# Residue Swaps in a Nanobody Against an SRPBCC Family Protein

The target is an SRPBCC family protein from Bacteroidota: MNLSSNEIQINASDEIIFKTLSNCNNFKQYAPEVSNWTSTEDSCNFSIQGIGDVEMHISEKDPFSLIVFHIKNHQIKSFVISFTIKNNHQSSFLIGHSKVEVPFFLAQMIKPPLQKFLNTLVERIKDVVENNAITTSS

The starting template is a nanobody, numbered straight along its chain: EVQLVESGGGLVQAGGSLRLSCAASGSNLVIVLSRWYRQAPGKQRELVASINFFGSTEYVDSVKGRFTISRDNAENTLYLQMNSLKPEDTAVYYCWDQILLTDRGDYWGQGTQVTVSS

In silico complex, binder last:
């Protein structure tokens, strides 16, 4: 099952977005309600009630255009999220892509919330990247 | 602001049926766990049914075989189909959702009254 987010414009350079996404220590900002958070630059682990334990690691970095995450969960055989960043002069476009393998009978339950997740995630990344510039300047 | 709004409660005769609904307001909500709770007069709020992200359900023993929880993930609407209702099912029913990528994480509805007469 392959899904893509909306393409969104972020008022930041591709380099800033790439560096932000390339550090897993930054990811708790996107979902502060998760529990049992631990992270390194290239990996993180956390728990979501209703989903279970999640392990995520960066498997590919192609500066400043692509970051690939492999995600592990006990209910999902394979889960990959990637971000594509395109330069647009003084701003950038961001798209999230996911490739997920689930038992066929789960696909109907997972597709709508996974699509909503991708769209919400790229919007949250936009908010964090754009607001961090404001926060660090004070 | 995410708000949960229950509907479908009311007065019903014993042996009858009701379908409760809980609509979550907002766009792009990622609901990962949903529950129905109920509170009878003079009692503590109790879990009735739950449904997780993968569609796995759990029920309190007193409602198994009579109540069915379901969720429309496209419309962010939670349902409780209540069949073979008994006077002891009389309570205020509350929905609860856990939602990812929000600052609060979990949300309660205001409740809907279910009254089962003998």
């Amino acid at each position: 099952m392959n899904l893509s987010s909306n393409e969104i414009q972020i008022n930041a350079s591709d380099e800033i977005i790439f560096k932000t996404l390339s550090n897993c220590n930054n990811f708790k900002q996107y979902a502060p309600e998760v529990s049992n958070w631990t992270s390194t630059e290239d990996s993180c682990n956390f728990s979501i009630q209703g989903i279970g334990d999640v392990e995520m690691h960066i498997s590919e970095k192609d500066p400043f255009s692509l970051i690939v995450f492999h995600i592990k969960n006990h209910q999902i055989k394979s889960f990959v999220i990637s971000f594509t960043i395109k330069n647009n002069h003084q701003s950038s476009f961001l798209i999230g892509h996911s490739k997920v393998e689930v038992p066929f009978f789960l696909a109907q339950m997972i597709k709508p919330p996974l699509q909503k997740f991708l769209n919400t995630l790229v919007e949250r990344i936009k908010d964090v990247v754009e607001n961090n510039a404001i926060t660090t300047s004070s | 602001e995410v708000q949960l709004v229950e509907s479908g409660g009311g007065l019903v005769q014993a042996g009858g049926s009701l379908r409760l609904s809980c609509a979550a307001s907002g766009s792009n909500l990622v609901i990962v766990l949903s529950r129905w709770y109920r509170q009878a007069p003079g009692k503590q709020r109790e879990l009735v049914a739950s449904i997780n992200f993968f569609g796995s359900t759990e029920y309190v023993d007193s409602v198994k075989g009579r109540f069915t929880i379901s969720r429309d993930n496209a419309e962010n609407t939670l349902y409780l189909q209540m069949n073979s209702l008994k006077p002891e099912d009389t309570a205020v029913y509350y929905c609860w959702d856990q939602i990812l990528l929000t600052d609060r994480g979990d949300y309660w509805g205001q409740g809907t009254q279910v009254t089962v007469s003998s």

No binding was measured for this document; the structures and the effects on binding are all computed.

## W96F and D103G

Problem: Two swaps fall in CDR3. W96F trades one aromatic ring for a smaller one, and D103G removes a negatively charged side chain. How does the mutant compare with the template?

Solution: The mutant is predicted to bind more tightly, and it becomes the template. Trp96 only grazes the target's Gln49, and Phe96 has no lasting contact. Asp103 forms a salt bridge with the target's Arg124, which Gly103 cannot do. In its place, the backbones of Gly103 and Thr102 each hydrogen-bond to the target's Glu33. These new bonds may repay the lost salt bridge, but the two swaps are not separated.

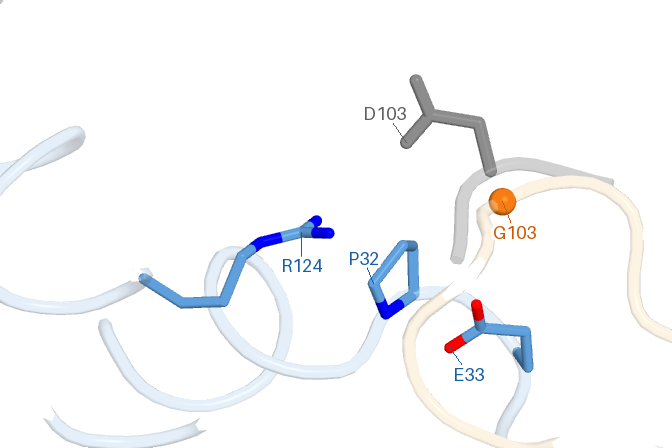
Close-up of D103G, with the old side chain in gray, the new one in orange, and the target's Pro32, Glu33 and Arg124 in blue. Each close-up shows one of several predicted models, with close polar atoms joined by dashes; a bond that most other predictions lack is treated as absent in the text.

## V30E and L101G

Problem: V30E puts a negative charge in CDR1, while L101G strips a CDR3 residue of its side chain. Can the template absorb both?

Solution: No; the pair is predicted to be very harmful, and the template stays. Val30 lies against the target's Lys116 and Phe117. Leu101 covers Ala31, Phe117 and Thr120, and its backbone hydrogen-bonds to Glu33. The mutant has no reliable predicted placement, so its own contacts cannot be read. One likely factor is that glycine has no side chain with which to cover that surface.

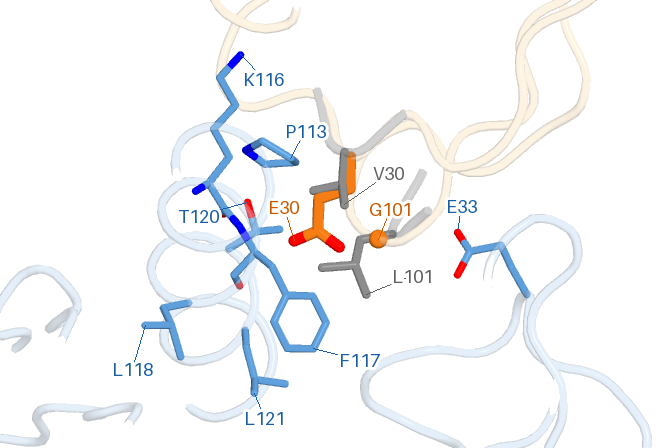
Close-up of V30E and L101G, laid onto the earlier design's pose, with target residues including Glu33, Lys116, Phe117 and Thr120.

## V30W and G55V

Problem: Here both swaps add nonpolar bulk, a large ring at position 30 in CDR1 and a small branched side chain at position 55 in CDR2. Does more greasy surface help?

Solution: The mutant underperforms the template by a wide margin in silico, so the template is kept. Val30 sits on the target's Lys116 and Phe117, while Gly55 makes only slight contact with Met109. Neither new residue can be placed with confidence. Tryptophan may simply be too big for the space valine fills, though G55V could share the blame.

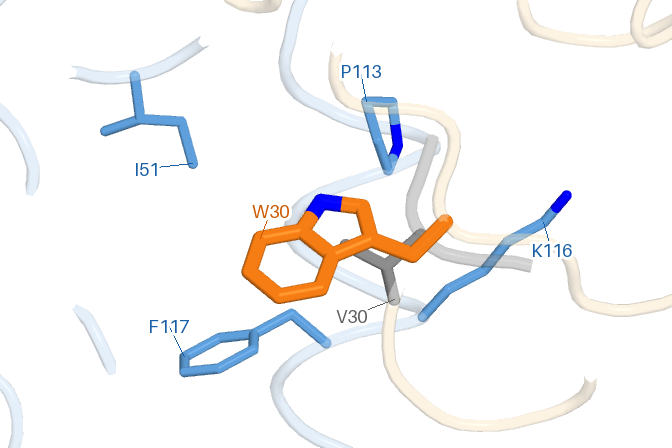
Close-up of V30W, with the target's Ile51, Pro113, Lys116 and Phe117.

## V32L and F53K

Problem: V32L is a mild swap between nonpolar residues in CDR1. F53K is drastic, replacing an aromatic ring in CDR2 with a positive charge. What does the combination do?

Solution: It is predicted to weaken binding severely, and the template does not change. Val32 rests on the target's Ile48 and Ile51. Phe53 lies against Ile51, Ile110 and Pro113, and its backbone pairs with that of Gly50. The mutant's pose is too uncertain to show what replaces these contacts. A charged lysine probably suits that nonpolar patch poorly.

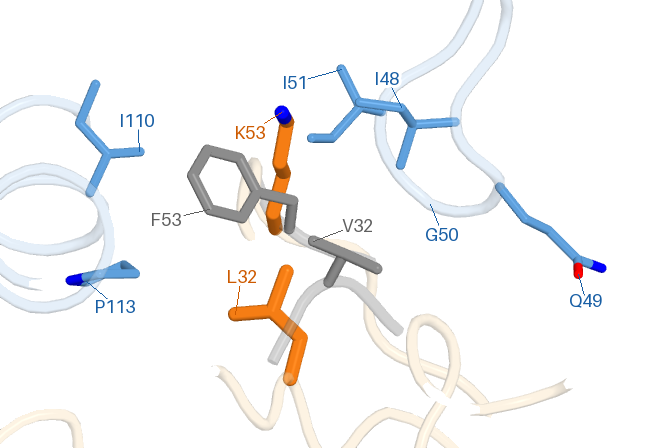
Close-up of V32L and F53K, laid onto the earlier design's pose, with the target's Ile48, Gln49, Gly50, Ile51, Ile110 and Pro113.

## N52T and R104K

Problem: Both swaps look conservative. N52T keeps a small polar residue in CDR2, and R104K keeps a positive charge in CDR3. Is the mutant equally gentle in effect?

Solution: Far from it: the mutant is predicted to bind much more weakly, and the template holds. Asn52 sits against the target's Gly50, and Arg104 makes only a glancing contact with Glu33. The model finds no dependable position for either replacement. These modest contacts do not explain so large a drop.

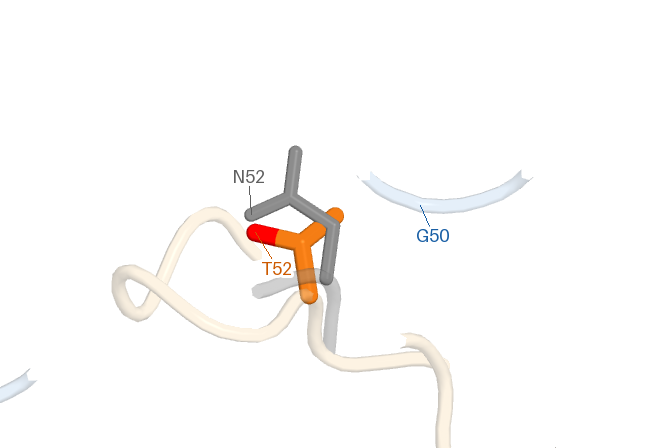
Close-up of N52T, laid onto the earlier design's pose, with the target's Gly50.

## N52R and R104Y

Problem: The same two positions now change more boldly. N52R brings in a long, charged side chain, and R104Y swaps a charge for an aromatic ring. Does this fare differently?

Solution: This mutant, too, is predicted to be very harmful, and the template remains in place. The contacts at stake are again Asn52 against the target's Gly50 and the light touch of Arg104 on Glu33, with no trustworthy pose for the mutant. Arginine's size may be a problem beside Gly50, but the smaller threonine fared no better, so size cannot be the whole story.

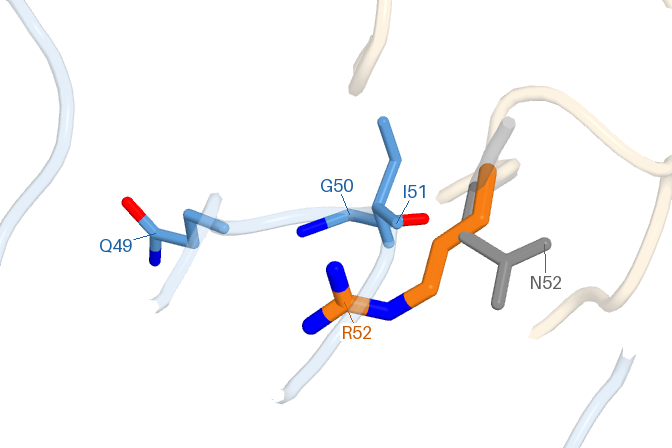
Close-up of N52R, laid onto the earlier design's pose, with the target's Gln49, Gly50 and Ile51.

## L33R and L101E

Problem: Two leucines become charged, positively at position 33 in CDR1 and negatively at position 101 in CDR3. Can the interface accommodate them?

Solution: In silico, the mutant falls far behind the template, which is retained. Leu33 sits on the target's Gln49 and Gly50; Leu101 covers Ala31, Phe117 and Thr120. Neither charged residue gets a confident placement. At position 101, a negative charge would probably be unwelcome near Phe117 and the acidic Glu33.

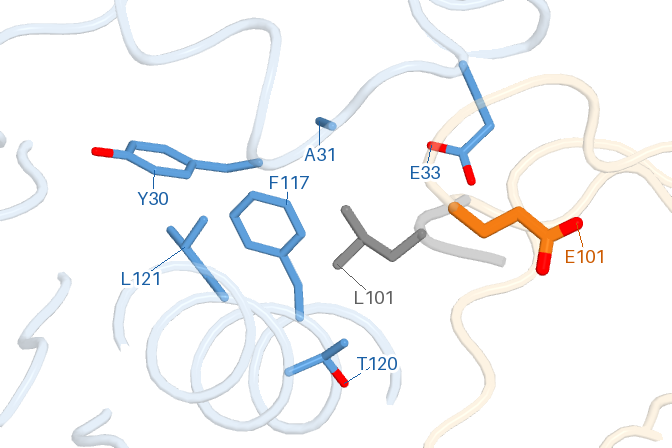
Close-up of L101E, laid onto the earlier design's pose, with the target's Tyr30, Ala31, Glu33, Phe117, Thr120 and Leu121.

## V32F and L100T

Problem: V32F enlarges a nonpolar residue in CDR1, and L100T makes a CDR3 residue smaller and more polar. Do the two balance out?

Solution: They do not; binding is predicted to weaken greatly, and the template carries on. Val32 lies on the target's Ile48 and Ile51, and Leu100 on Ile48 and Phe117. The mutant's arrangement is unresolved. Threonine offers less nonpolar surface to Ile48 and Phe117, which may contribute, but the role of V32F is unknown.

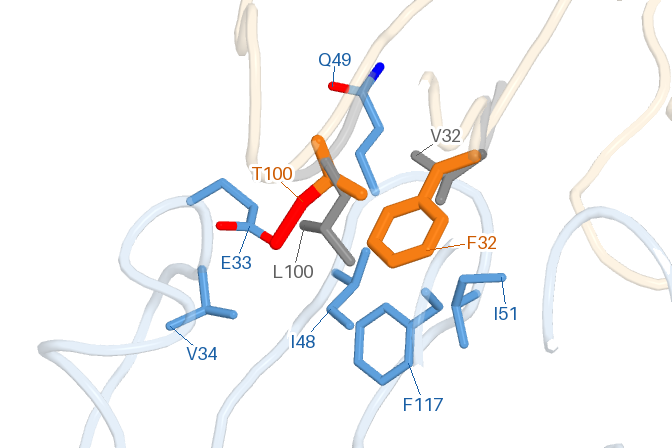
Close-up of V32F and L100T, with the target's Glu33, Val34, Ile48, Gln49, Ile51 and Phe117.

## F96W and L101F

Problem: F96W restores the starting residue in CDR3, and L101F puts an aromatic ring where leucine was. What is the result?

Solution: The mutant is predicted to strengthen binding and becomes the new template. Trp96 regains only its faint contact with the target's Gln49. Phe101 keeps leucine's contacts with Ala31, Phe117 and Thr120, keeps the backbone hydrogen bond to Glu33, and also reaches Tyr30, Leu121 and Arg124. The ring's larger surface is a plausible source of the gain, though F96W came with it.

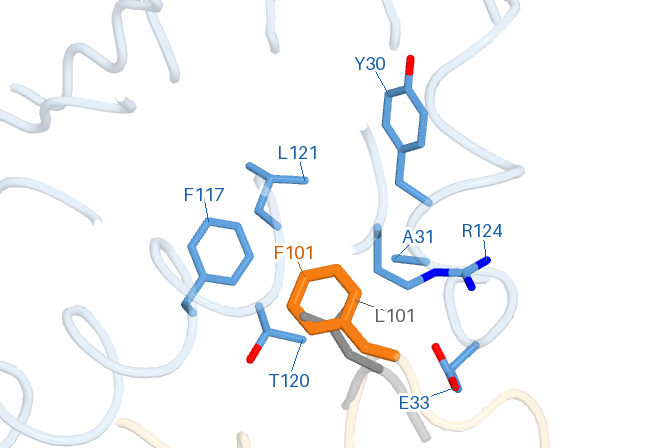
Close-up of L101F, with the target's Tyr30, Ala31, Glu33, Phe117, Thr120, Leu121 and Arg124.

## F53Y and F54W

Problem: Neighboring CDR2 phenylalanines are exchanged for other aromatics. F53Y adds a hydroxyl, and F54W adds bulk. Is any aromatic ring good enough here?

Solution: This pair is predicted to be very harmful, and the template is unchanged. Phe53 sits against the target's Ile51, Ile110 and Pro113, while Phe54 touches Ile51, Gln75, Ile76 and Leu106. No firm pose emerges for the mutant. Tyrosine's polar hydroxyl may sit badly in Phe53's nonpolar surroundings, but F54W could matter as much.

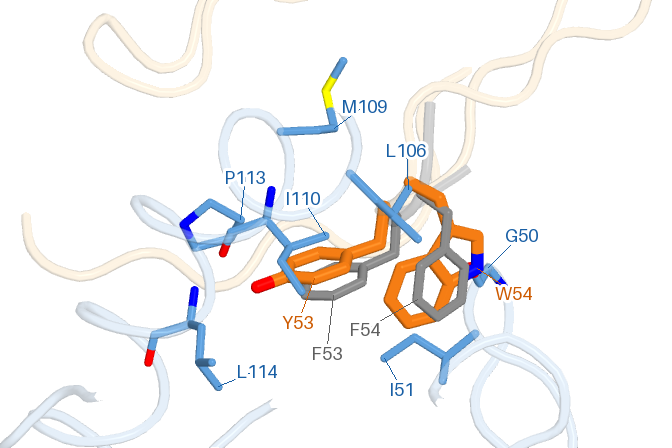
Close-up of F53Y and F54W, laid onto the earlier design's pose, with target residues including Ile51, Leu106, Ile110 and Pro113.

## G55Y and Q98R

Problem: G55Y gives CDR2 a large aromatic side chain, and Q98R gives CDR3 a positive charge. Do they add anything?

Solution: The mutant is predicted to be harmless, performing about as well as the template, which stays. Tyr55 gains contact with the target's Met109 and Ile110, and its side chain hydrogen-bonds to Met109's backbone. Arg98 lies on Gln49, and its side chain hydrogen-bonds to Glu33's backbone. Meanwhile, the binder's Asn73 loses its contact with Pro112. Why the additions bring no net gain is not clear from the contacts.

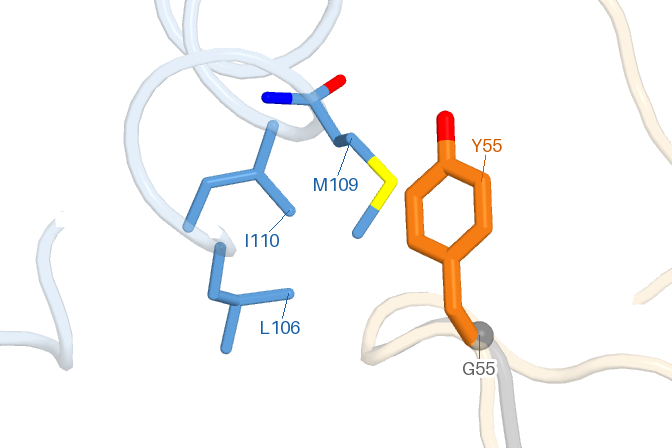
Close-up of G55Y, with the target's Leu106, Met109 and Ile110.

## Q98R and L100K

Problem: Q98R returns, now beside L100K, which places a second positive charge in CDR3. Does the new partner matter?

Solution: The mutant is predicted to bind far more weakly, and the template survives. Gln98 has slight contact with the target's Glu33 and Gln49, while Leu100 rests on Ile48. The mutant cannot be positioned reliably. Because Q98R was harmless alongside G55Y, suspicion falls on L100K: a charged lysine is a poor match for nonpolar Ile48.

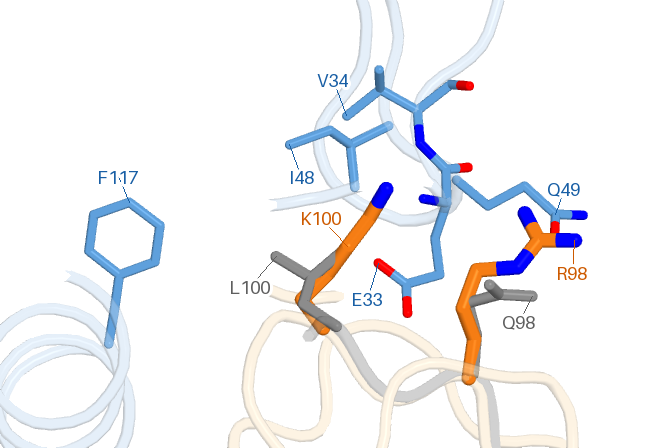
Close-up of Q98R and L100K, laid onto the earlier design's pose, with the target's Glu33, Val34, Ile48, Gln49 and Phe117.

## V32L and T102S

Problem: V32L returns with T102S, a swap that keeps the hydroxyl but drops a methyl group in CDR3. Are two such small changes tolerated?

Solution: They are predicted to be very harmful, so the template stands. Leu32 still rests on the target's Ile48 and Ile51. Ser102 keeps the backbone hydrogen bond to Glu33 but loses a second one that Thr102 made, and the binder's Leu100 loses its contact with Ile48. These losses point the right way but seem small for such a large effect.

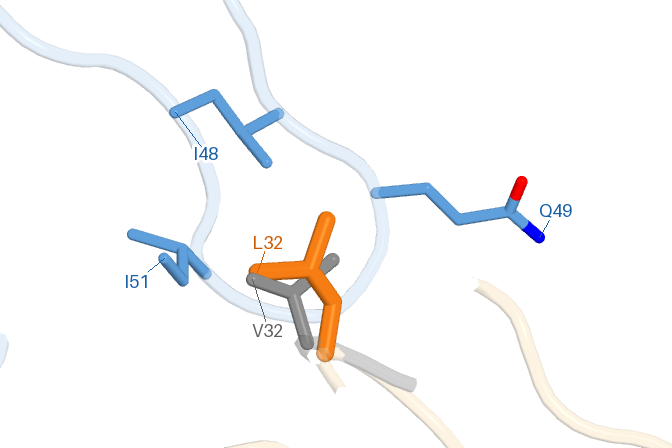
Close-up of V32L, with the target's Ile48, Gln49 and Ile51.

## V30N and F53D

Problem: V30N makes a CDR1 residue polar, and F53D puts a negative charge in CDR2. Can polar chemistry work at these sites?

Solution: The mutant underperforms badly in silico, and the template is kept. Val30 touches the target's Lys116 and Phe117; Phe53 covers Ile51, Ile110 and Pro113. The mutant's pose is not resolved. Aspartate's charge is probably out of place on the nonpolar patch beneath Phe53.

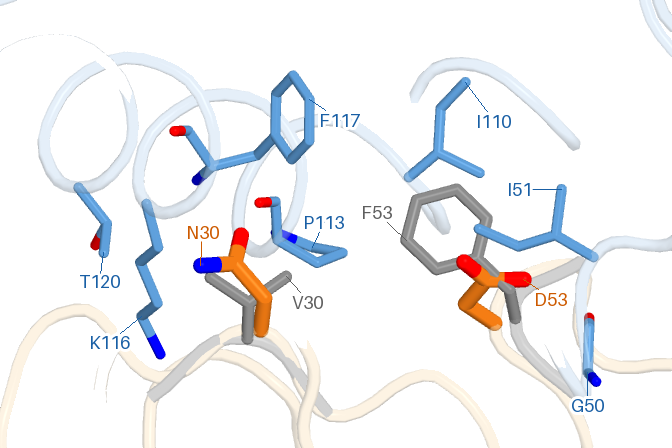
Close-up of V30N and F53D, laid onto the earlier design's pose, with target residues including Ile51, Ile110, Pro113, Lys116 and Phe117.

## L29F and V32T

Problem: In CDR1, L29F introduces an aromatic ring, and V32T replaces a methyl group with a hydroxyl at nearly the same size. How does this mutant do?

Solution: It is predicted to bind more tightly and becomes the template. Thr32 keeps valine's contacts with the target's Ile48 and Ile51, and its side chain adds a hydrogen bond to Gln49's backbone. Phe29 makes only light contact with Lys116 and Thr120, and the binder's Asn28 loses its backbone hydrogen bond to Thr120. The new bond at Thr32 is a reasonable explanation, but L29F is not ruled out.

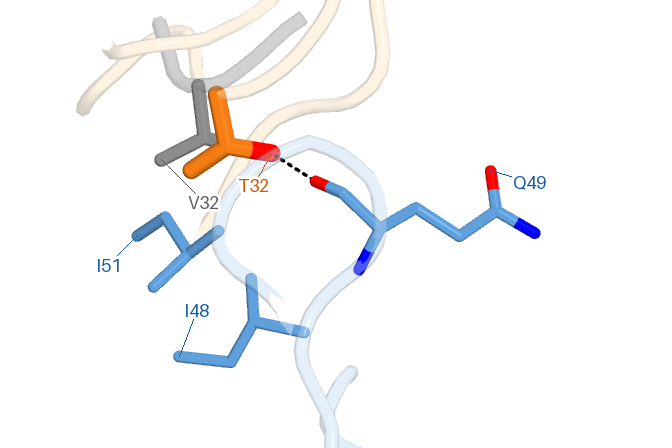
Close-up of V32T, with the target's Ile48, Gln49 and Ile51.

## The Final Template

The last mutant is the best overall. It carries L29F, V32T, L101F and D103G, with Trp96 back as it began, and is predicted to bind much more tightly than the starting nanobody: EVQLVESGGGLVQAGGSLRLSCAASGSNFVITLSRWYRQAPGKQRELVASINFFGSTEYVDSVKGRFTISRDNAENTLYLQMNSLKPEDTAVYYCWDQILFTGRGDYWGQGTQVTVSS

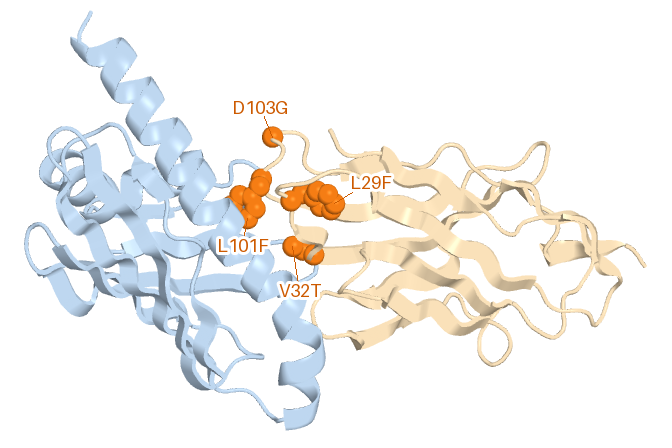
The whole final complex, with the target in pale blue, the binder in pale orange, and the side chains that differ from the start as orange spheres.

## What This Target Wants From a Binder

The predictions favor an aromatic side chain at position 101, where phenylalanine spreads over the target's Ala31, Phe117 and Leu121; glycine and glutamate there both came with large losses. They favor keeping Phe53 against Ile51, Ile110 and Pro113, since lysine, aspartate and even tyrosine appeared only in failing pairs. Phe54 and Leu33 also look worth keeping, on the evidence of one pair each.

Position 32 seems to want a small side chain that can both touch Ile48 and Ile51 and hydrogen-bond to Gln49's backbone. Threonine does this, while leucine and phenylalanine appeared only in losing mutants. Valine at 30, asparagine at 52 and leucine at 100 are best left alone: every replacement tried came with a large predicted loss, though always beside another swap.

Near Glu33, the predictions favor a CDR3 backbone free to hydrogen-bond, as at Phe101, Thr102 and Gly103. Losing the salt bridge to Arg124 was no obstacle to improvement. Positions 55 and 98 tolerate tyrosine and arginine together, without benefit. Above all, the predictions advise against placing charge on the nonpolar patches around Ile48, Ile51, Ile110 and Phe117.